Tuning a nanobody against a Clostridiaceae Rho guanine nucleotide exchange factor

The nanobody covered a stretch of beta strands on its target, a Rho guanine nucleotide exchange factor from Clostridiaceae. That surface was rich in aliphatic side chains and tyrosines, and the adjoining loops carried glutamates.

Target sequence: MKKDVIISIRGKQELGDPEADVIELTTAGRFYRRGRAYYVSYEESEMTGLLGTRTTLKVQPDTVSVIRTGLSPSQLVFERGKRHVTLYHTEYGSMEVAVSTERIEHALTDEGGTIEVRYAIEIDHVHAGINELSVSVRDA

Starting nanobody: QVQLVESGGGLVQVGGSLRLSCVVSGSVSILLAIGWYRQAPGKRREMVADIHRDIGRIYAGSVKGRFTISRDNAKKTSYLQMNNVKPEDTGVYYCRLGFGRPYWGQGTQVTVSS

Predicted starting complex, target first:
Amino acid sequence: MKKDVIISIRGKQELGDPEADVIELTTAGRFYRRGRAYYVSYEESEMTGLLGTRTTLKVQPDTVSVIRTGLSPSQLVFERGKRHVTLYHTEYGSMEVAVSTERIEHALTDEGGTIEVRYAIEIDHVHAGINELSVSVRDA
Amino acid sequence: QVQLVESGGGLVQVGGSLRLSCVVSGSVSILLAIGWYRQAPGKRREMVADIHRDIGRIYAGSVKGRFTISRDNAKKTSYLQMNNVKPEDTGVYYCRLGFGRPYWGQGTQVTVSS
Repeated sequence: MKKDVIISIRGKQELGDPEADVIELTTAGRFYRRGRAYYVSYEESEMTGLLGTRTTLKVQPDTVSVIRTGLSPSQLVFERGKRHVTLYHTEYGSMEVAVSTERIEHALTDEGGTIEVRYAIEIDHVHAGINELSVSVRDA
Repeated sequence: QVQLVESGGGLVQVGGSLRLSCVVSGSVSILLAIGWYRQAPGKRREMVADIHRDIGRIYAGSVKGRFTISRDNAKKTSYLQMNNVKPEDTGVYYCRLGFGRPYWGQGTQVTVSS
């Protein structure tokens, strides 16, 4: 199964800053299944400042991965009950980012559905905040 | 075209506060990857504060606890609140939007005096 979809993304960053905000994005993309994994994929645009980057969410039973390829490559892994460490390469150097997933829920079928993740971030072993990611997938 | 315009720079006394603004115009509607950099005389440009799409707010060690980055997507504006400024904070402050092919502002001068 592979089809065109509308993807709605909501991000919330719950930092110590009282002006924490919610980011919402709706975009066209592709939704497909390979084996037991679902893939939600879209091209970033000039409207987000990430033109030239493709973002793919790979959804497995206990794992959600956010994979960015192209001009802004990165990978973030959310796994229930696990702490994942990755390196984020930036023009000011690399930093060690650890993601501890507090809650992961997804309800995807070939018709679409939802992905919900809440995760804690550490940067170089220092707590940086709690974030939430919500994604919905529906037919175009 | 996407344009970034910084403002709010100027002279500030040691220990004082200053708020910088970066207004983004053009086809951008969401400031997903926006940050502040600075360049002191005779030094390379360095990251000061960044809002990372997946991670959240990231600060250089030298400003953590004193500076706060924020954004207002409705106004397409990022702010850098500079508190308890030090002489080493003197420099030109630039905002940056995006990765890979980032957009840069023209910069705003901050000068910390005793």

All structures and binding effects described here were computed, and none was measured. Numbering runs sequentially along each chain and follows no antibody scheme. Each variant was made from the best nanobody so far, the incumbent, and compared with it.

The first mutation was His52Arg in CDR2, where the histidine lay against target Tyr88 and made a backbone hydrogen bond to target Gln13. Predicted binding was about the same, so the starting design stayed. Arginine kept those contacts and reached target Thr90, while binder Arg53 lost its backbone bond to Gln13. Gain and loss may have cancelled.

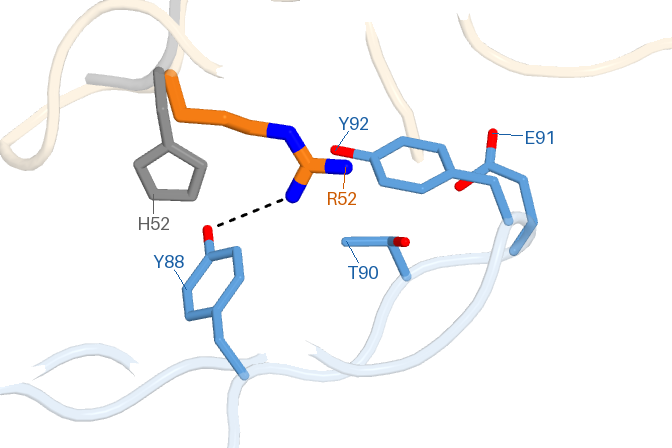
His52Arg, with the old side chain in gray, the new one in orange, and target Tyr88, Thr90, Glu91 and Tyr92 in blue. Throughout, dashed lines are the polar contacts of just the one model drawn; the description keeps to bonds found in a majority of the models.

Asp54Phe replaced a CDR2 aspartate that formed a salt bridge with target Arg68, touched target Leu76 and hydrogen-bonded through its backbone to target Tyr119 and Asn131. This variant was predicted to bind better and became the incumbent. The backbone bonds survived, and the ring settled against target Val66, Leu76 and Leu133. Covering these nonpolar side chains was probably worth more than the salt bridge, since a carboxylate is costly to strip of water.

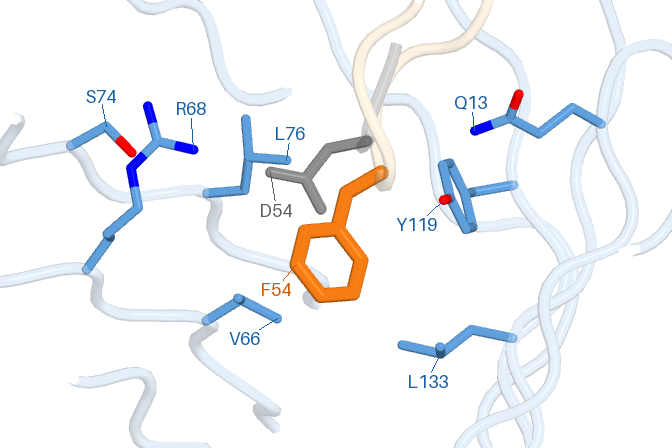
Asp54Phe among target Val66, Arg68, Leu76, Tyr119 and Leu133.

Next came Ser29Phe/Arg57Ala/Tyr59Arg. Ser29 in CDR1 had paired backbone to backbone with target Met47. In CDR2, Arg57 had formed salt bridges with target Glu14 and Asp17, and Tyr59 had grazed target Met95. The modelled interface deteriorated sharply. The nanobody adopted a different pose, with Ala57 against target Thr48, Arg59 bridging to target Asp21 and Phe29 just reaching target Glu91. Removing the Arg57 salt bridges may have contributed, but no mutation was tested separately.

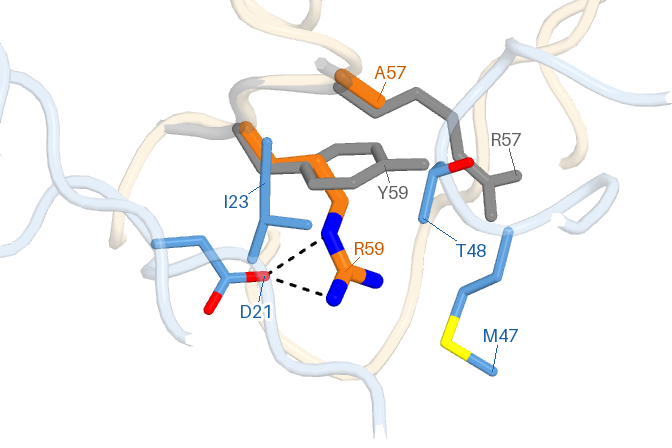
Arg57Ala and Tyr59Arg with target Asp21, Ile23, Met47 and Thr48, the old binder laid onto the new pose.

Gly98Leu added a side chain in CDR3 where the glycine only brushed target Gly49 and Leu50. It was predicted to destabilize the complex severely. Leucine met target Gly49, but the pose shifted and binder Ser29 and Ile30 lost their backbone pairing with target Met47. Making room for the branched side chain seemingly pulled CDR1 out of register.

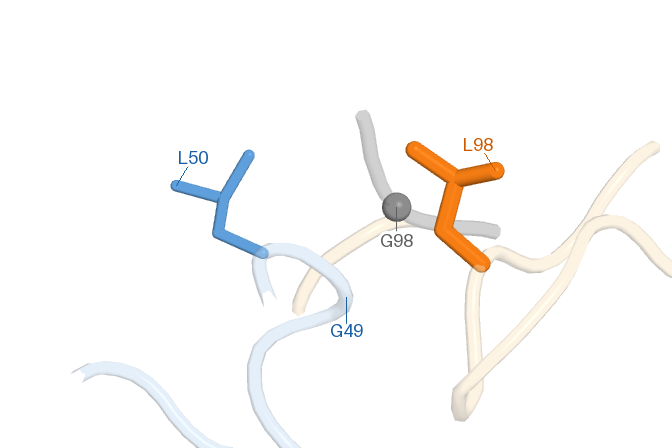
Gly98Leu beside target Gly49 and Leu50.

His52Arg was then tried on the Phe54 incumbent, in which the histidine still contacted target Gln13 and Tyr88. The modelled interface improved, and the mutation was carried forward. Arg52 touched target Thr90 and now formed a salt bridge with target Glu91, despite lying near the like-charged target Arg68. Binder Asp50 also gained a hydrogen bond and packing with target Tyr92. Phe54 had presumably reseated the loop enough to give the same mutation a different value.

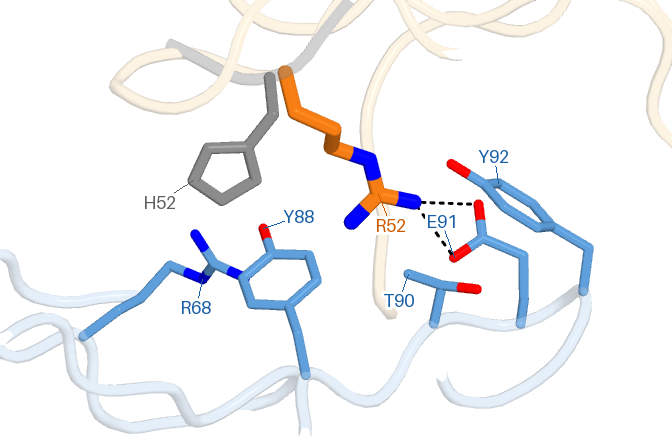
His52Arg with target Arg68, Tyr88, Thr90, Glu91 and Tyr92.

Arg53Gly/Ile55Leu/Phe99Tyr spanned CDR2 and CDR3. Arg53 had hydrogen-bonded to target Tyr42 and Thr55 and paired with target Glu44. Ile55 had touched target Tyr88 and Ile123, with a backbone bond to target Asn131, and Phe99 had rested on target Leu50, Arg68 and Ser72. The variant was predicted to bind far worse. Gly53 made almost no contact, Leu55 met target Leu76, Tyr88 and Val97 without the backbone bond, and Tyr99 kept Leu50 and Ser72. Loosening CDR2 on both sides of Phe54 was a plausible cause.

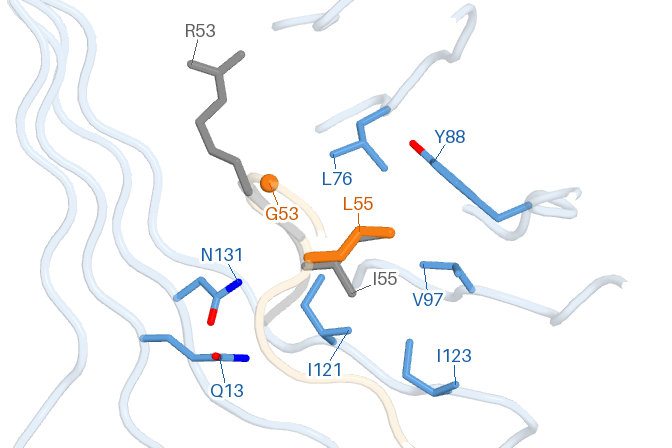
Ile55Leu and Arg53Gly with target Leu76, Tyr88, Val97, Ile123 and Asn131.

In Ser27Gly/Arg52Ser/Gly56Met, the CDR1 serine had hydrogen-bonded to target Glu46, the arginine had contacted target Gln13, Thr90 and Glu91, and the CDR2 glycine had skimmed target Gln13 and Glu14. The combination was predicted to be strongly destabilizing. The nanobody could not be placed reliably, so lost polar contacts and crowding at position 56 remained only guesses.

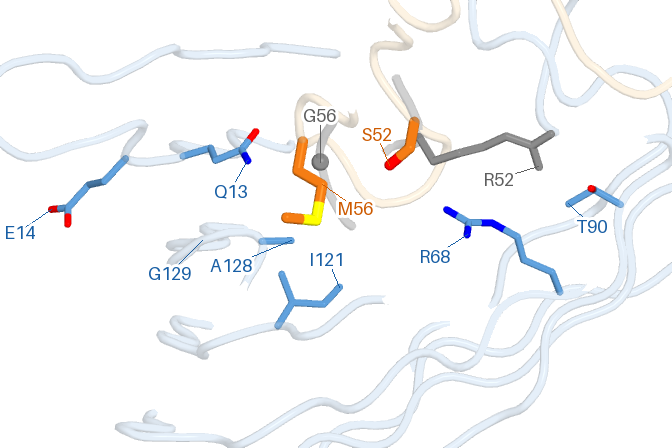
Arg52Ser and Gly56Met with target Gln13, Glu14, Arg68 and Thr90.

Ala33Phe enlarged a CDR1 residue that scarcely reached target Leu50. It was predicted to bind worse. The ring did pack against target Leu50 and Arg68, but binder Leu32 lost its own contact with Leu50, and binder Arg53 traded its salt bridge with target Glu44 for nonpolar contacts. The added bulk apparently displaced its neighbors.

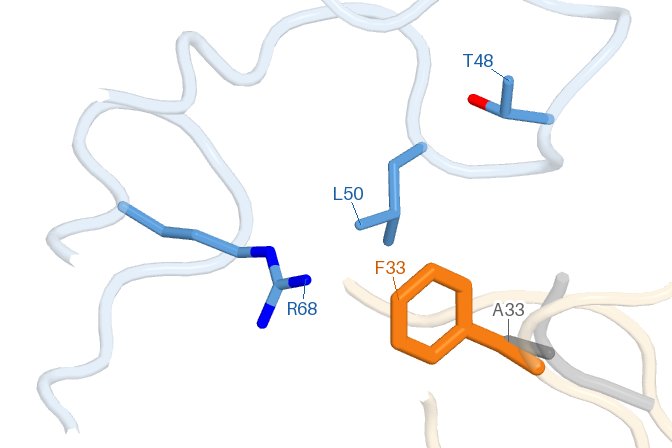
Ala33Phe near target Thr48, Leu50 and Arg68.

Ile58Glu changed a CDR2 residue that leaned on target Met95. The modelled interface deteriorated greatly, leaving no dependable pose. A carboxylate would be a poor partner for the nonpolar methionine, which may explain the result.

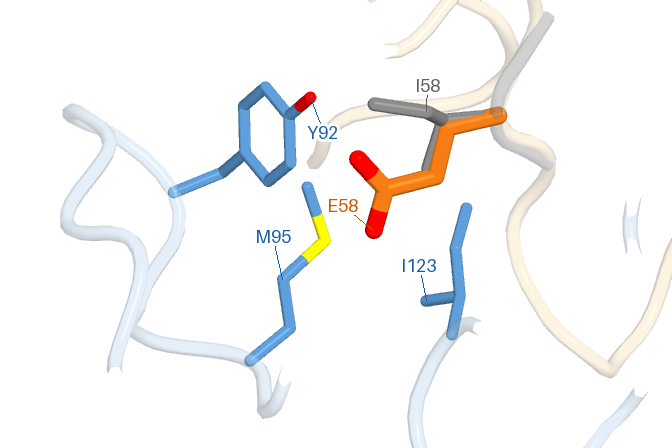
Ile58Glu laid onto the earlier design's pose, with target Tyr92, Met95 and Ile123.

Arg101Leu altered a CDR3 residue in contact with target Leu71. This variant was predicted to bind much worse, and its placement was uncertain. The contacts did not explain so large an effect, as leucine ordinarily packs well against leucine.

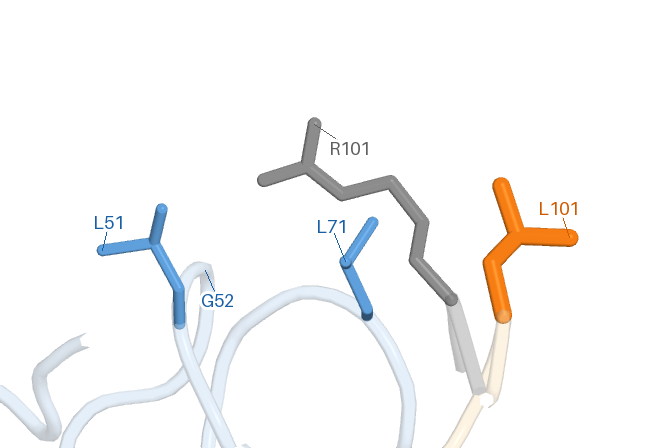
Arg101Leu laid onto the earlier design's pose, with target Leu51, Gly52 and Leu71.

Back in CDR1, Val28Phe replaced a valine that sat against target Met47. A large destabilization of the complex was predicted. The ring touched target Glu46 and Met47, but binder Ser29 lost its backbone pairing and binder Ile30 came away from target Ile23 and Leu25. The larger side chain probably disturbed the seating of the whole loop.

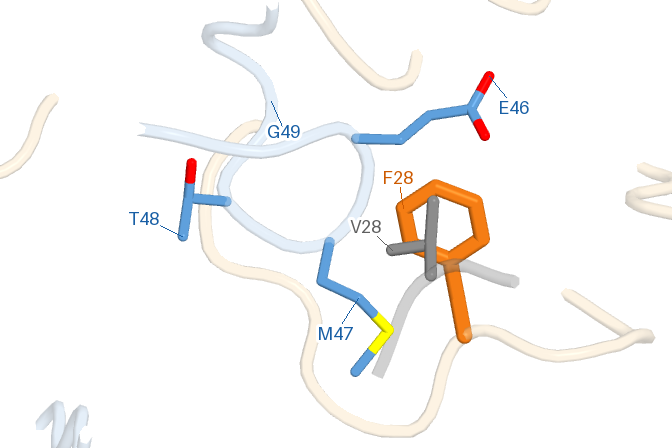
Val28Phe beside target Glu46, Met47, Thr48 and Gly49.

Ile51Ser/Phe54Tyr/Gly56Tyr lay entirely in CDR2. Ile51 had no persistent target contact, Phe54 packed against target Val66 and Leu133 alongside its backbone bonds, and Gly56 lay at the edge of target Gln13 and Glu14. The variant was predicted to bind far worse and gave no trustworthy pose. A hydroxyl in a nonpolar site, bulk at position 56 or lost internal support from Ile51 could each have been responsible.

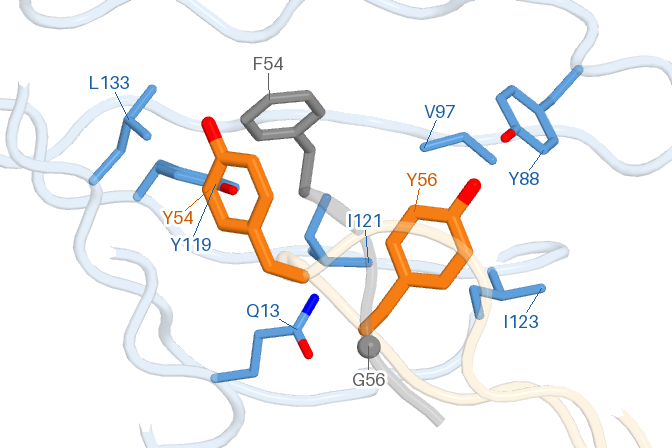
Phe54Tyr and Gly56Tyr laid onto the earlier design's pose, with target Gln13, Tyr88, Tyr119 and Leu133.

Phe99Tyr on its own added a hydroxyl to the CDR3 ring lying on target Leu50, Arg68 and Ser72. The modelled interface was essentially as good as before, and the incumbent stayed. Tyrosine kept the same partners, with no hydrogen bond from its hydroxyl. This suggested that the trouble with Arg53Gly/Ile55Leu/Phe99Tyr had come from CDR2.

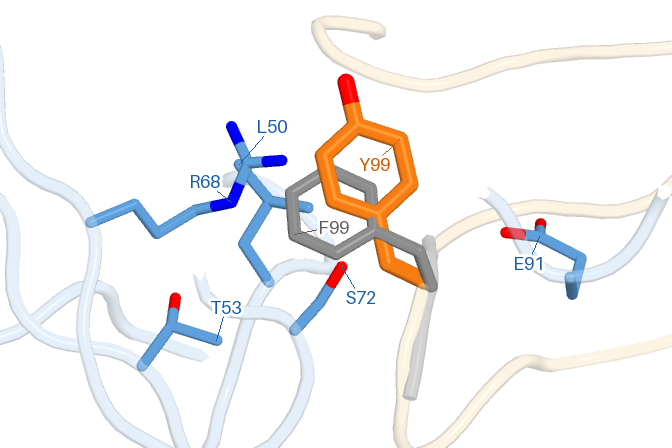
Phe99Tyr with target Leu50, Thr53, Arg68, Ser72 and Glu91.

Arg53Glu reversed the charge of the CDR2 residue that engaged target Tyr42, Glu44 and Thr55. It was predicted to bind about equally well and was not kept. Glutamate sat near the like-charged target Glu44 but formed a salt bridge with target Arg68. With both charges on offer, this site could apparently partner either sign.

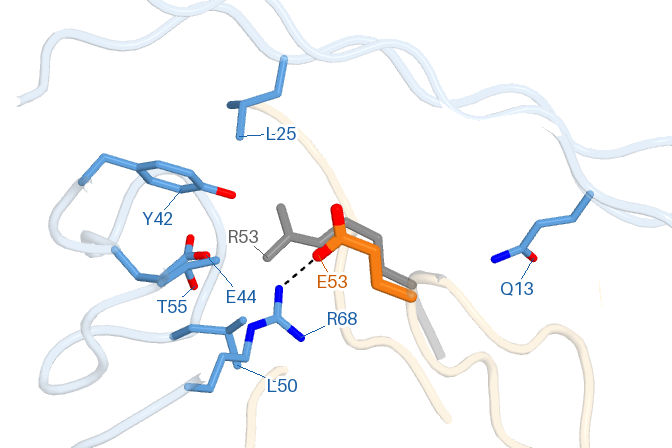
Arg53Glu among target Tyr42, Glu44, Thr55 and Arg68.

Asp50Thr changed the CDR2 residue that hydrogen-bonded to target Tyr92 and packed against it. The mutation was predicted to destabilize the complex. Threonine found no lasting target contact, so losing the tyrosine interaction was the simplest explanation.

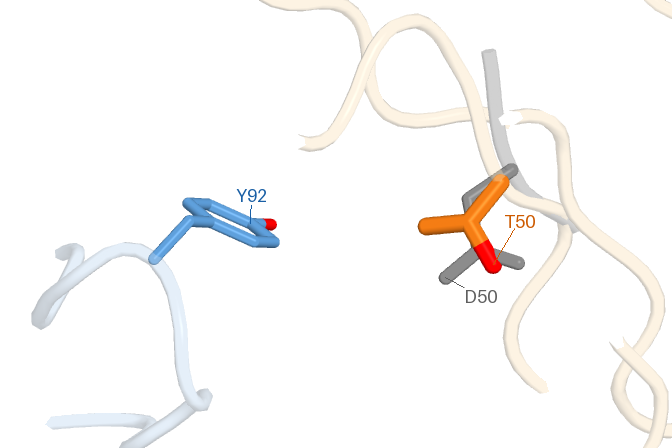
Asp50Thr and target Tyr92.

Leu32Gly/Gly98Lys/Phe99Thr changed CDR1 and CDR3 together. Leu32 had covered target Ile23, Thr48 and Leu50, Gly98 had lightly touched target Gly49, Leu50 and Glu91, and Phe99 had lain on target Leu50, Arg68 and Ser72. The variant was predicted to bind better and took over as incumbent. Gly32 made little contact, while Lys98 formed a salt bridge with target Glu91. Thr99 hydrogen-bonded to target Glu46 and paired backbone to backbone with target Leu51. Binder Ser29 moved its backbone pairing from target Met47 to Glu46, and binder Ile30 left target Ile23 and Leu25. Smaller residues at 32 and 99 may have let the loops resettle around new polar bonds, though the credit belonged to the set.

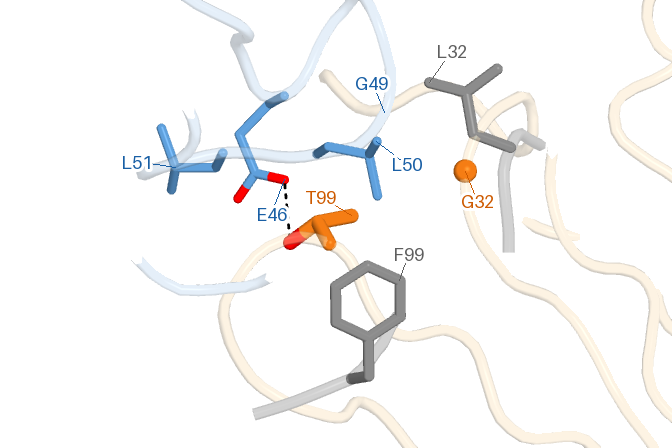
Phe99Thr and Leu32Gly with target Glu46, Gly49, Leu50 and Leu51, the old binder laid onto the new pose.

Gly100Leu followed, at a CDR3 glycine in marginal contact with target Leu51 and Leu71. The modelled interface deteriorated. Leucine packed against both, but binder Thr99 lost its hydrogen bond to target Glu46 and binder Lys98 lost its packing on target Glu91. The nonpolar contact seemed to come at the expense of the loop's shape.

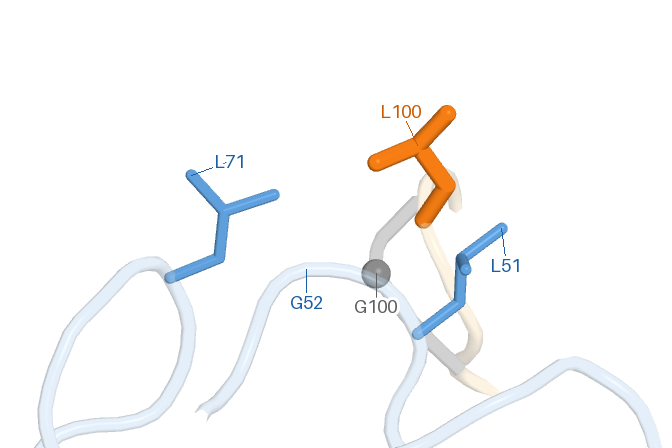
Gly100Leu near target Leu51, Gly52 and Leu71.

Gly32Arg put a long, charged side chain where CDR1 only skirted target Thr48, Gly49 and Leu50. It was predicted to bind far worse. Arginine formed a salt bridge with target Asp21, touched target Ile23 and bonded to the backbone of target Val22. However, the pose shifted, and binder Ser29 lost its bonds to the backbone of target Glu46 and Met47. The new contacts probably could not repay that loss.

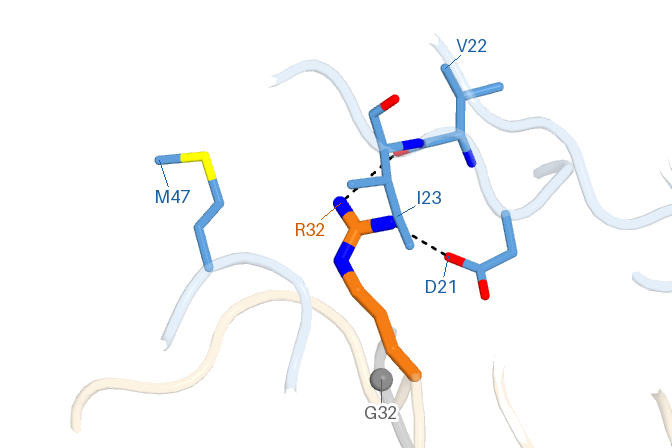
Gly32Arg with target Asp21, Val22, Ile23 and Met47, the old binder laid onto the new pose.

The best design overall carried Leu32Gly/His52Arg/Asp54Phe/Gly98Lys/Phe99Thr. It was predicted to bind far better than the starting nanobody, and its interface was modelled with confidence.

Final nanobody: QVQLVESGGGLVQVGGSLRLSCVVSGSVSILGAIGWYRQAPGKRREMVADIRRFIGRIYAGSVKGRFTISRDNAKKTSYLQMNNVKPEDTGVYYCRLKTGRPYWGQGTQVTVSS

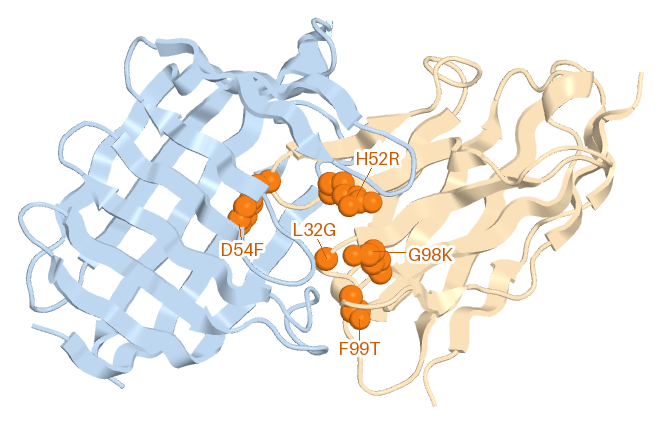
The whole final complex, with the target in pale blue, the binder in pale orange and the side chains that differ from the start as orange spheres.

For this target, the predictions favored a CDR2 with nonpolar side chains against the strands: Phe54 on target Ile9, Val66 and Leu133, Ile55 on target Tyr88, and Ile58 on target Met95, supported by backbone bonds to target Gln13, Tyr119 and Asn131. Around that center they favored positive residues facing acids, with Arg52, Arg96 and Lys98 at target Glu91, Arg57 at target Glu14 and Asp17, and framework Arg71 at target Asp21. Asp50 supplied a hydrogen bond to target Tyr92, and position 53 accepted either arginine or glutamate.

Along the target loop from Glu46 to Leu51, the predictions favored backbone pairing through small polar residues, Ser29 and Thr99, the latter introduced together with Gly32 and Lys98. They also favored keeping Arg101, for unclear reasons. They argued against glutamate at 58, phenylalanine at 28 or 33, arginine at 32 and leucine at 98 or 100. Each of those enlargements in CDR1 and CDR3 gained contacts of its own while costing other binder residues a hydrogen bond or salt bridge.